# Substitutions in a minibinder modelled against acyl carrier protein

Target, acyl carrier protein from Gammaproteobacteria: MLAQETVLDKLREWMEELFEIAPEEVQLESNLASDLDVDSIDAIDLVVKIKELTGKQVNPEDFKNVRTVQDVVVVIQNMSAA

Starting design, a 67-residue minibinder: SEDLELFRIAKKMSMEELIEIYFYDMNNLSDEDKKKAQDIFDRLPEIKRMVRRAKREGDFALYNYLN

The two are predicted to dock like this:
């Protein structure tokens, strides 16, 4: 299982690359939609990155309740452990 | 335009729904239909980048038009 800080650092890189979001804005408690303006369309780009990192098939149900950066970190940690 | 209508529809969909379409529903399509669907999904993020740029630059007319 990848460490939470390692996953968060990856997300910061992706958020800057994909969405031009400053890394310091990306904190565990950040709300994807209201704080970062990341919506469902942006999730497609994120999921591609997650699949590349984990090498695992993405399950849409894992994203049903994703709202915060921490929620994404948990999805990635769970996928990397399986 | 058709692209803007699709963008506005997709914005109302959940992450789960779009991920299901992209990774599962498209796999059930013919090669021709899969390519067409892929082209549509490629254009949606491009429109979103325009929205971000409009917001960043304070182009409220463009921002409101796209949303």
């Amino acid at each position: 299982m990848l460490a939470q800080e390692t996953v968060l650092d990856k997300l910061r890189e992706w958020m800057e690359e994909l969405f031009e979001i400053a890394p310091e804005e990306v904190q565990l408690e950040s709300n994807l939609a209201s704080d970062l303006d990341v919506d469902s369309i942006d999730a497609i780009d994120l999921v591609v990155k997650i699949k590349e990192l984990t090498g695992k098939q993405v399950n849409p149900e894992d994203f049903k309740n994703v709202r915060t950066v921490q929620d994404v970190v948990v999805v990635i940690q769970n996928m990397s452990a399986a | 335009s058709e692209d803007l209508e699709l963008f506005r529809i997709a914005k109302k969909m959940s992450m789960e729904e779009l991920i299901e379409i992209y990774f599962y529903d498209m796999n059930n399509l013919s090669d021709e239909d899969k390519k067409k669907a892929q082209d549509i999904f490629d254009r949606l993020p491009e429109i979103k980048r325009m929205v971000r740029r409009a917001k960043r630059e304070g182009d409220f007319a463009l921002y409101n038009y796209l949303n």

The site centred on the target helix running from S40 through V48, with nonpolar side chains at I41, A43, I44 and V47. On one side lay the target's acidic E20, D37, D39 and D42, along with F19. On the other lay its Q57–V58 loop, followed by P60 and F63.

In the starting design, binder helix 1 rested on target I41, helix 2 covered the nonpolar surface, and helix 3 presented basic side chains to the acidic patch. Every structure and outcome described here was computed, and none comes from a binding experiment.

## Helix 3 and the acidic patch

Step 1 combined F7R in helix 1 with R52K in helix 3 and was strongly disfavored by the calculation. Binder F7 had rested on target I41. Binder R52 had lain against target F19, hydrogen-bonded to the backbone of D37 and formed a salt bridge with D42. The variant could not be placed reliably, so its contacts were unknown. Lysine keeps the charge but lacks arginine's broad hydrogen-bonding group, although putting a charge beside target I41 could also have been responsible.

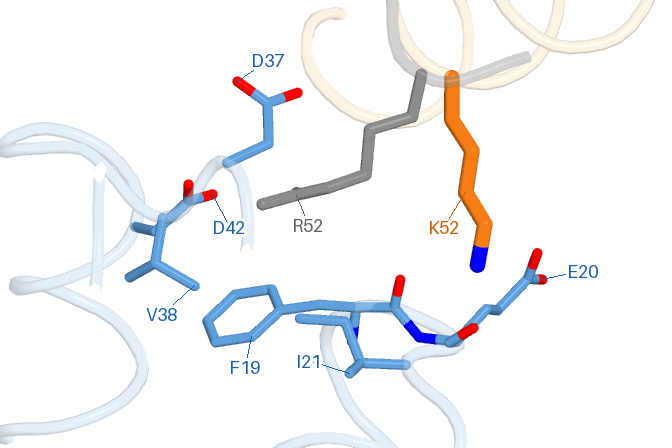
R52K, with the variant laid onto the earlier pose, showing the old side chain in gray, the new in orange, and target F19, E20, I21, D37, V38 and D42 in blue. In every panel, a dashed line is a polar contact in that particular model; only those that persist from model to model count as bonds in the text.

Step 2, V51S in helix 3, ranked better and became the best design so far. Neither valine nor serine made lasting contact with the target. Elsewhere, binder K48 gained a salt bridge to target D37, binder M15 reached target V66, and binder Y24 shifted its packing from target Q57 to V58, while binder P45 left target I41. Any benefit was probably indirect, perhaps a small change in how the helices settled.

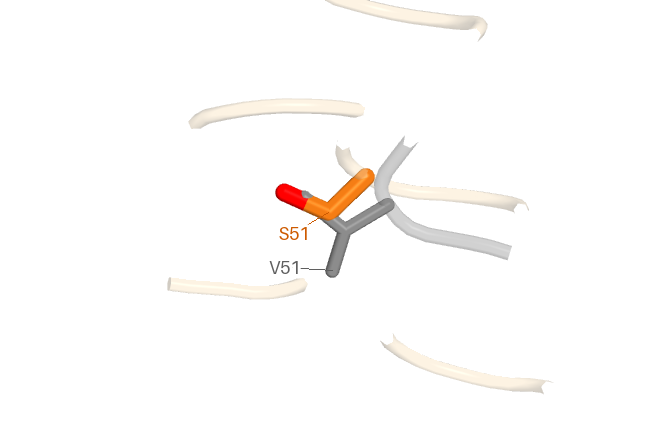
V51S, with no target residue near enough to be drawn.

In step 3, R52L alone was predicted to weaken binding greatly. Leucine kept none of the arginine's contacts with target F19, D37 and D42, and binder K48 lost its salt bridge to target D37. Some new packing along binder helix 2 did not compensate. A short nonpolar side chain can neither pair with a carboxylate nor donate a hydrogen bond, which plausibly explains the loss.

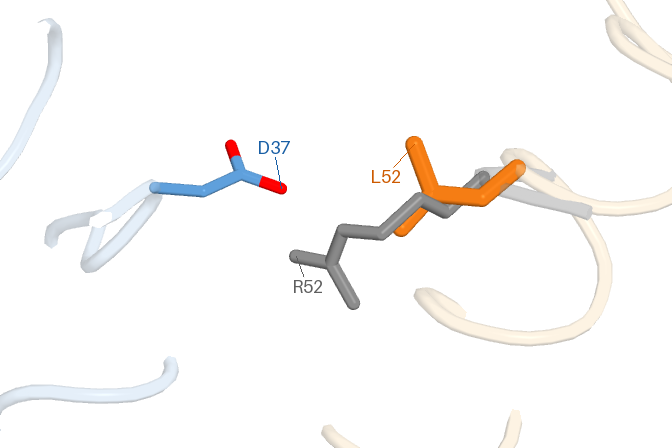
R52L near target D37, with the old binder laid onto the new pose.

## Helix 2 and the nonpolar surface

The pairing of M15L in helix 2 with R56Y in helix 3 ranked far worse in step 4. Binder M15 had fitted against target S40, A43 and V66; leucine kept the backbone hydrogen bond to S40 but sat against A43, I44 and F63. Tyrosine gave up the arginine's hydrogen bond to the target E20 backbone and its salt bridge with target E25. Either leucine's branched shape or the lost charge could have been the cause.

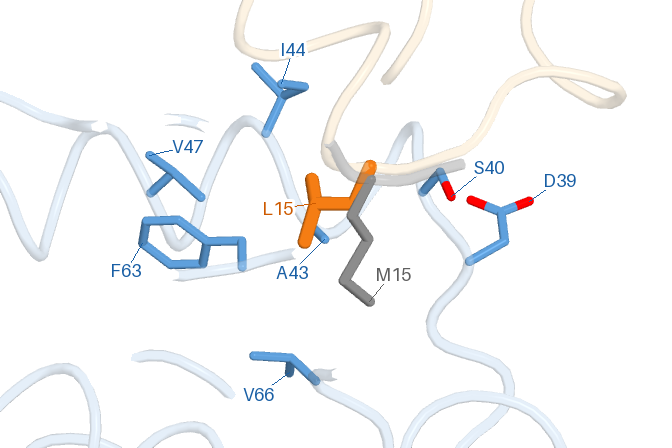
M15L among target D39, S40, A43, I44, V47, F63 and V66.

Step 5 introduced E2R in helix 1 and F23Q in helix 2, a pair favored by the calculation. Binder F23 had covered target V47, V48 and V58, whereas glutamine lay against Q57 and hydrogen-bonded to the V58 backbone, a bond that binder Y24 relinquished. Binder M15 also gained target D39 and F63 while leaving V66, and binder I19 reached target A43. An amide may suit this exposed loop backbone. Position 2 had no stable contact either way, but its charge reversal could have helped against an acidic target. Both substitutions joined V51S in the best design so far.

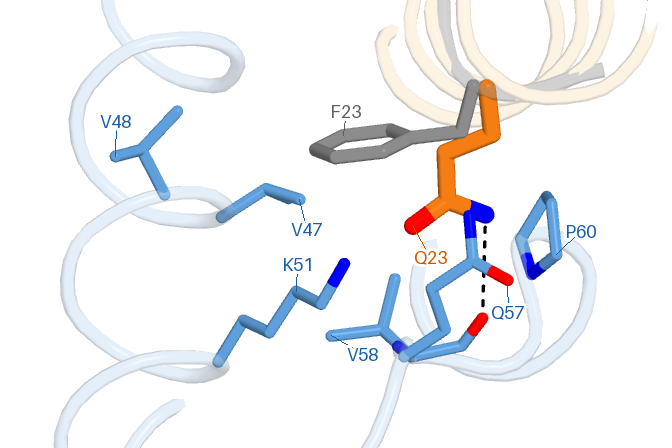
F23Q beside target V47, V48, K51, Q57, V58 and P60.

## Around target I41, D42 and I44

Step 6, F41M with R52I, both in helix 3, ranked far worse. Methionine preserved the phenylalanine's contact with target I44, but isoleucine only grazed target D37 and engaged neither F19 nor D42. Hydrogen bonds from binder M15 to target S40 and binder R56 to target E20 also disappeared. The resemblance to step 3 suggested position 52 as the main cause, though F41M was not tested separately.

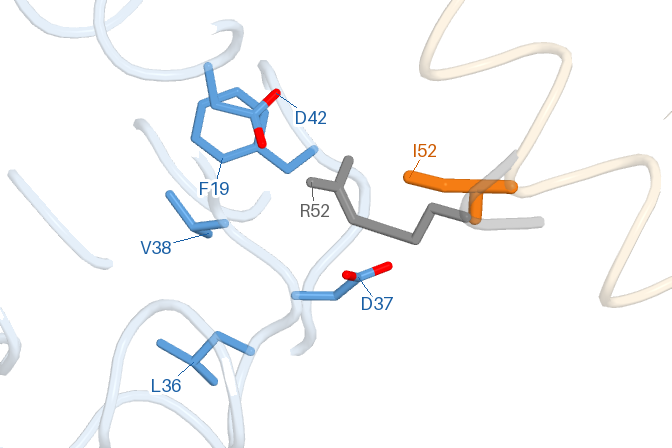
R52I with target F19, L36, D37, V38 and D42.

The calculation strongly disfavored F7L with R52M in step 7. Leucine still rested on target I41, while methionine retained only a marginal contact with target D37, and binder R56 lost its hydrogen bond to target E20. Methionine is long and flexible but uncharged, so reach alone appeared insufficient at position 52.

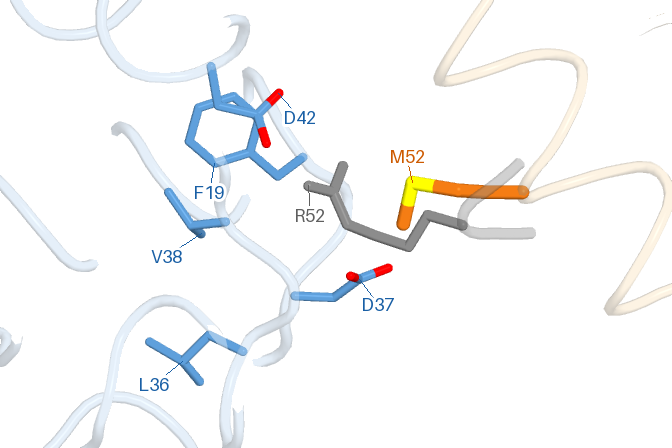
R52M with target F19, L36, D37, V38 and D42.

Step 8 paired F7Y with R49S in helix 3 and left the ranking about the same, so neither was kept. Tyrosine covered target I41 as phenylalanine had, and serine gave up only a glancing contact with target L18. Binder I19 left target A43, and the hydrogen bond from binder R56 to target E20 was again lost, suggesting that neither contact was essential.

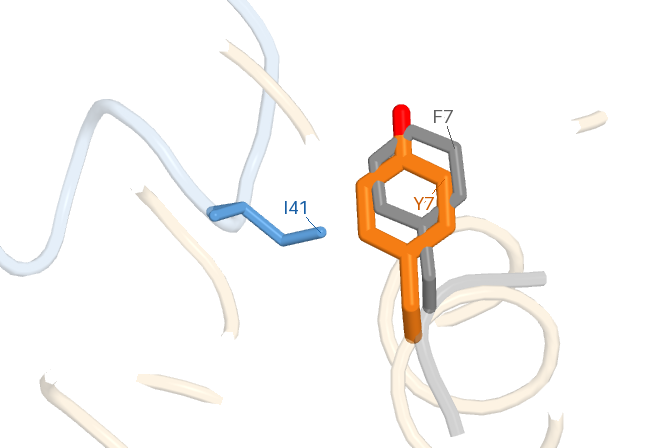
F7Y beside target I41.

## Helix 2 and the loop before it

E20M in binder helix 2, step 9, made no appreciable difference to predicted binding and was not carried forward. Both side chains lay against target P60. That contact probably depended on their carbon atoms, with little role for charge.

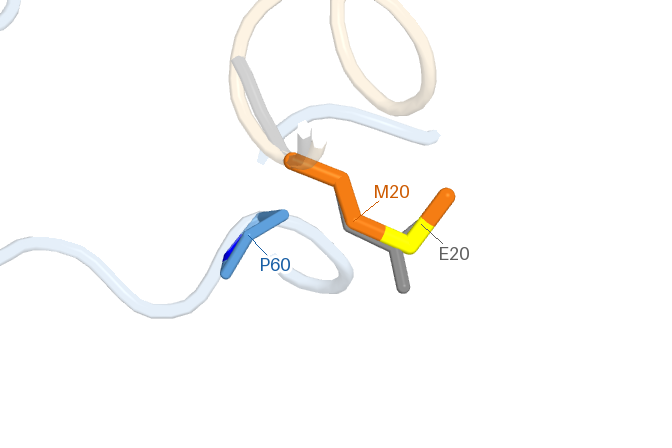
Binder E20M beside target P60.

In step 10, S14H in the loop and Y22F in helix 2 together ranked far worse. Binder S14 had made a backbone hydrogen bond to target S40, and binder Y22 had covered target I44 and V48. No dependable arrangement emerged for the variant, so contacts could not show whether the bulkier loop residue or the missing tyrosine hydroxyl was responsible.

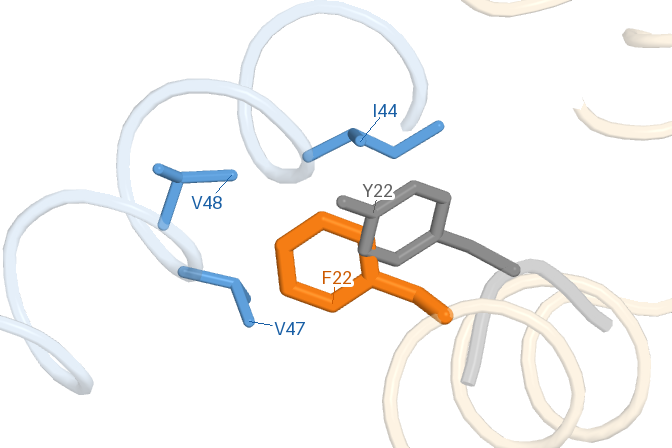
Y22F with target I44, V47 and V48.

Step 11, the single substitution M15H, was predicted to weaken binding sharply. Histidine kept the contact with target D39 and the backbone hydrogen bond to S40, and added a further hydrogen bond to S40. However, it lost the methionine's packing against target S40, A43 and F63, and binder I19 also left A43. A rigid polar ring apparently could not replace a flexible nonpolar chain here.

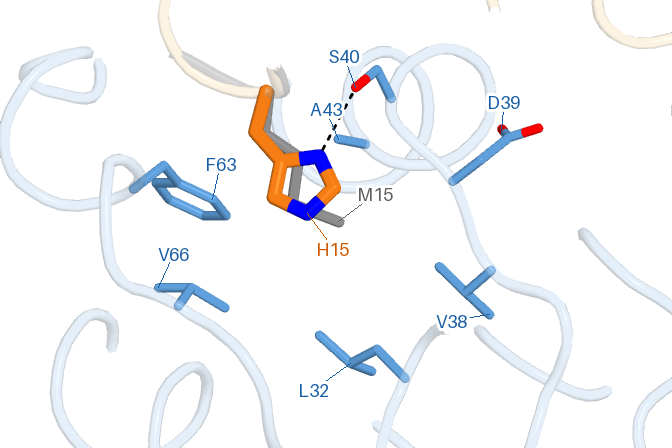
M15H among target L32, V38, D39, S40, A43, F63 and V66.

## Helix 3 and the flanks of the site

Step 12 combined S14K in the loop with P45L in helix 3 and was predicted to strengthen binding. Lysine only brushed target S40, where serine had made a backbone hydrogen bond. Leucine touched target I41 and D45, as proline had, and binder E16 shifted from target E61 to F63. These contacts did not clearly explain the gain. Replacing proline may have steadied the helix, or lysine may have added attraction to the acidic target. Both entered the best design so far.

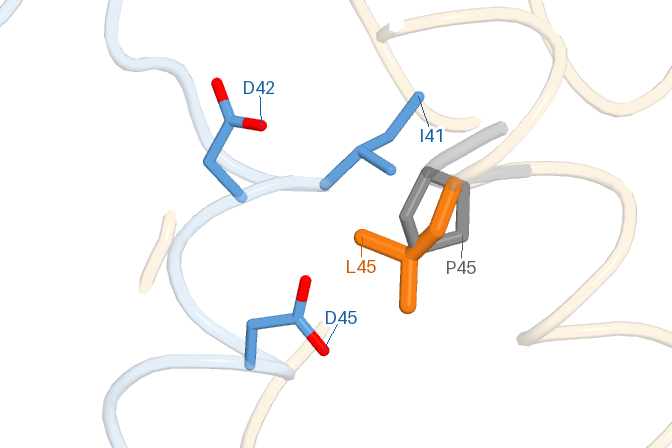
P45L beside target I41, D42 and D45.

The calculation was indifferent to R56K in step 13, and arginine was retained. Lysine made the same hydrogen bond to the target E20 backbone, and binder M15 gained contact with target V38. Either basic side chain seemed adequate at this edge of the site.

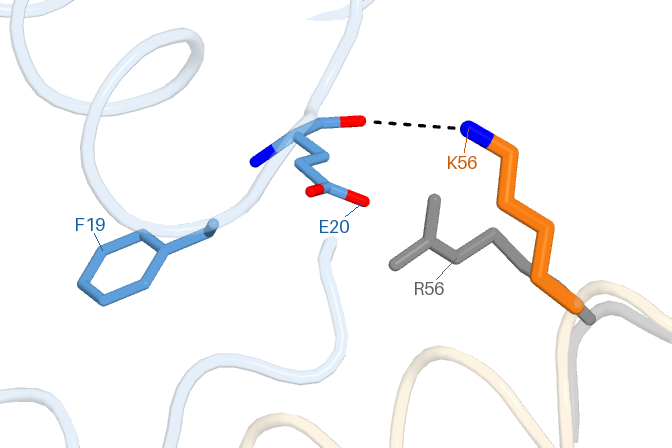
R56K near target F19 and E20.

Step 14, Y22L in helix 2 with K48V in helix 3, was heavily disfavored by the calculation. Binder K48 had formed salt bridges with target D37, D39 and D42 and hydrogen-bonded to the D37 backbone; valine merely touched I41. Leucine kept target I44 but lost V48, and binder M15 lost its contact with target D39 and its hydrogen bond to S40. A new salt bridge from binder K55 to target D37 did not compensate. Removing a positive charge from the acidic cluster was a likely cause, although the smaller side chain at position 22 may have contributed.

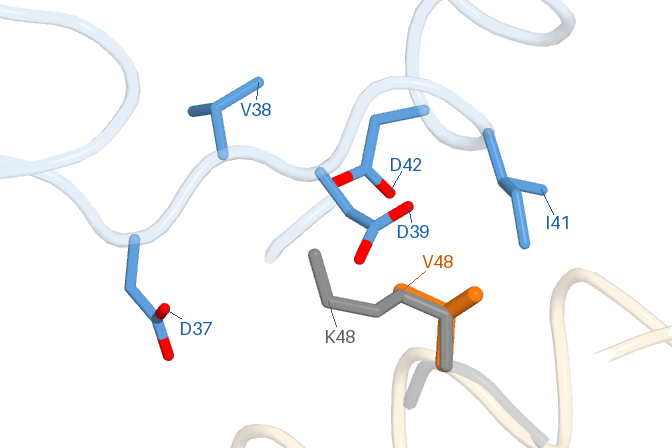
K48V with target D37, V38, D39, I41 and D42.

With E16G in helix 2 and R52Q, step 15 ranked far worse. Glycine lost most of the glutamate's packing against target P60, F63 and K64, and may have loosened the helix. Glutamine only skimmed target F19, L36 and D37, without the arginine's hydrogen bond or salt bridge, and binder K48 lost its pairing with target D37. A neutral polar group thus appeared unable to stand in for arginine, though the two substitutions were not separated.

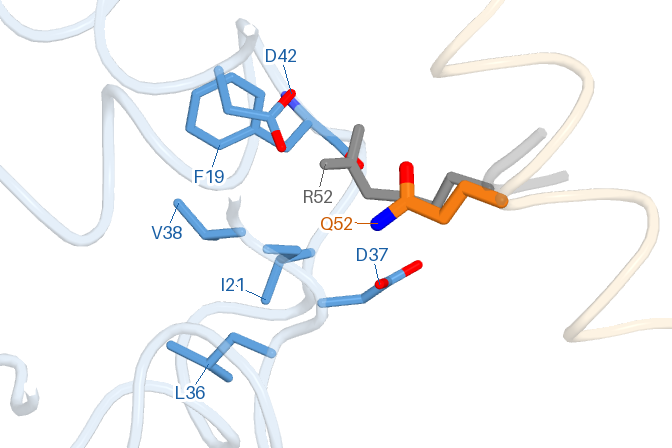
R52Q with target F19, I21, L36, D37, V38 and D42.

Step 16, E16A with L45A, ranked about level with the best design so far and was not adopted. Binder A16 retained only target K64, and binder A45 made faint contact with target I41 and D45. Meanwhile binder M15 reached target V38 and binder I19 reached target I44. Neither larger side chain seemed essential, which argued against leucine's packing as the source of the gain in step 12.

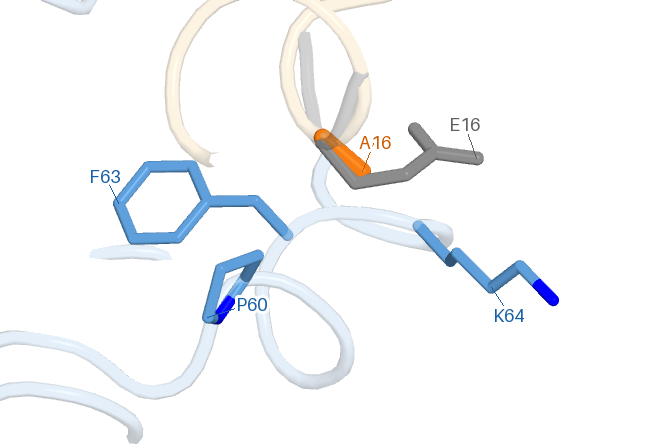
E16A near target P60, F63 and K64.

In step 17, R52V with R56M was predicted to weaken binding greatly. Neither new side chain held a contact, so the arginines' interactions with target F19, E20, D37 and D42 were gone. Binder K48 lost its salt bridge to target D37, and the binder shifted on the target. This fitted a role for the basic face of helix 3 in holding the binder in position.

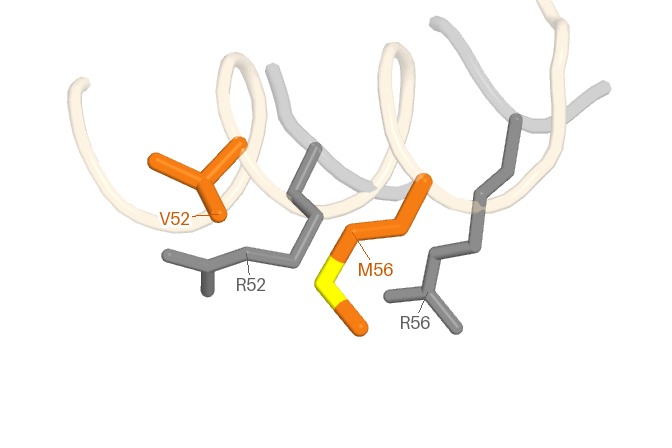
R52V and R56M, with the old binder laid onto the new pose and no target residue near enough to be drawn.

## The interface as a whole

The best design overall came from step 12. It carried E2R, S14K, F23Q, P45L and V51S, ranked far better than the start, and had a confidently predicted interface.

Its sequence: SRDLELFRIAKKMKMEELIEIYQYDMNNLSDEDKKKAQDIFDRLLEIKRMSRRAKREGDFALYNYLN

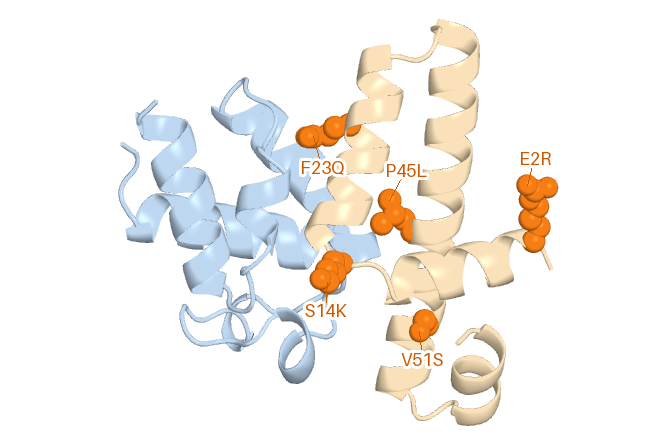
The whole final complex, with the target pale blue, the binder pale orange and the side chains that differ from the start as orange spheres.

The predictions favored a binder that met the target's acidic patch with long basic side chains. Binder R52 had the clearest support, joining target F19, the D37 backbone and D42, and every variant lacking it ranked far worse. Binder K48 complemented it at target D37, D39 and D42, while position 56 accepted arginine or lysine.

On the nonpolar surface, the predictions favored flexible methionine at binder position 15, against target A43 and F63. Binder F7, A10, L18, I19, Y22 and F41 supplied further hydrophobic cover around target I41, I44 and V47, though none was varied alone. Glutamine at binder position 23, bonding to the target V58 backbone, belonged to a favored pair, as did the removal of proline from position 45. Serine at 51 was favored without a direct contact, and binder positions 16, 20 and 49 tolerated some change.

The changes to avoid, by these predictions, were replacing binder R52 and trading the packing of M15 for a polar ring. On evidence from paired substitutions only, altering binder K48 or Y22 also looked unfavorable.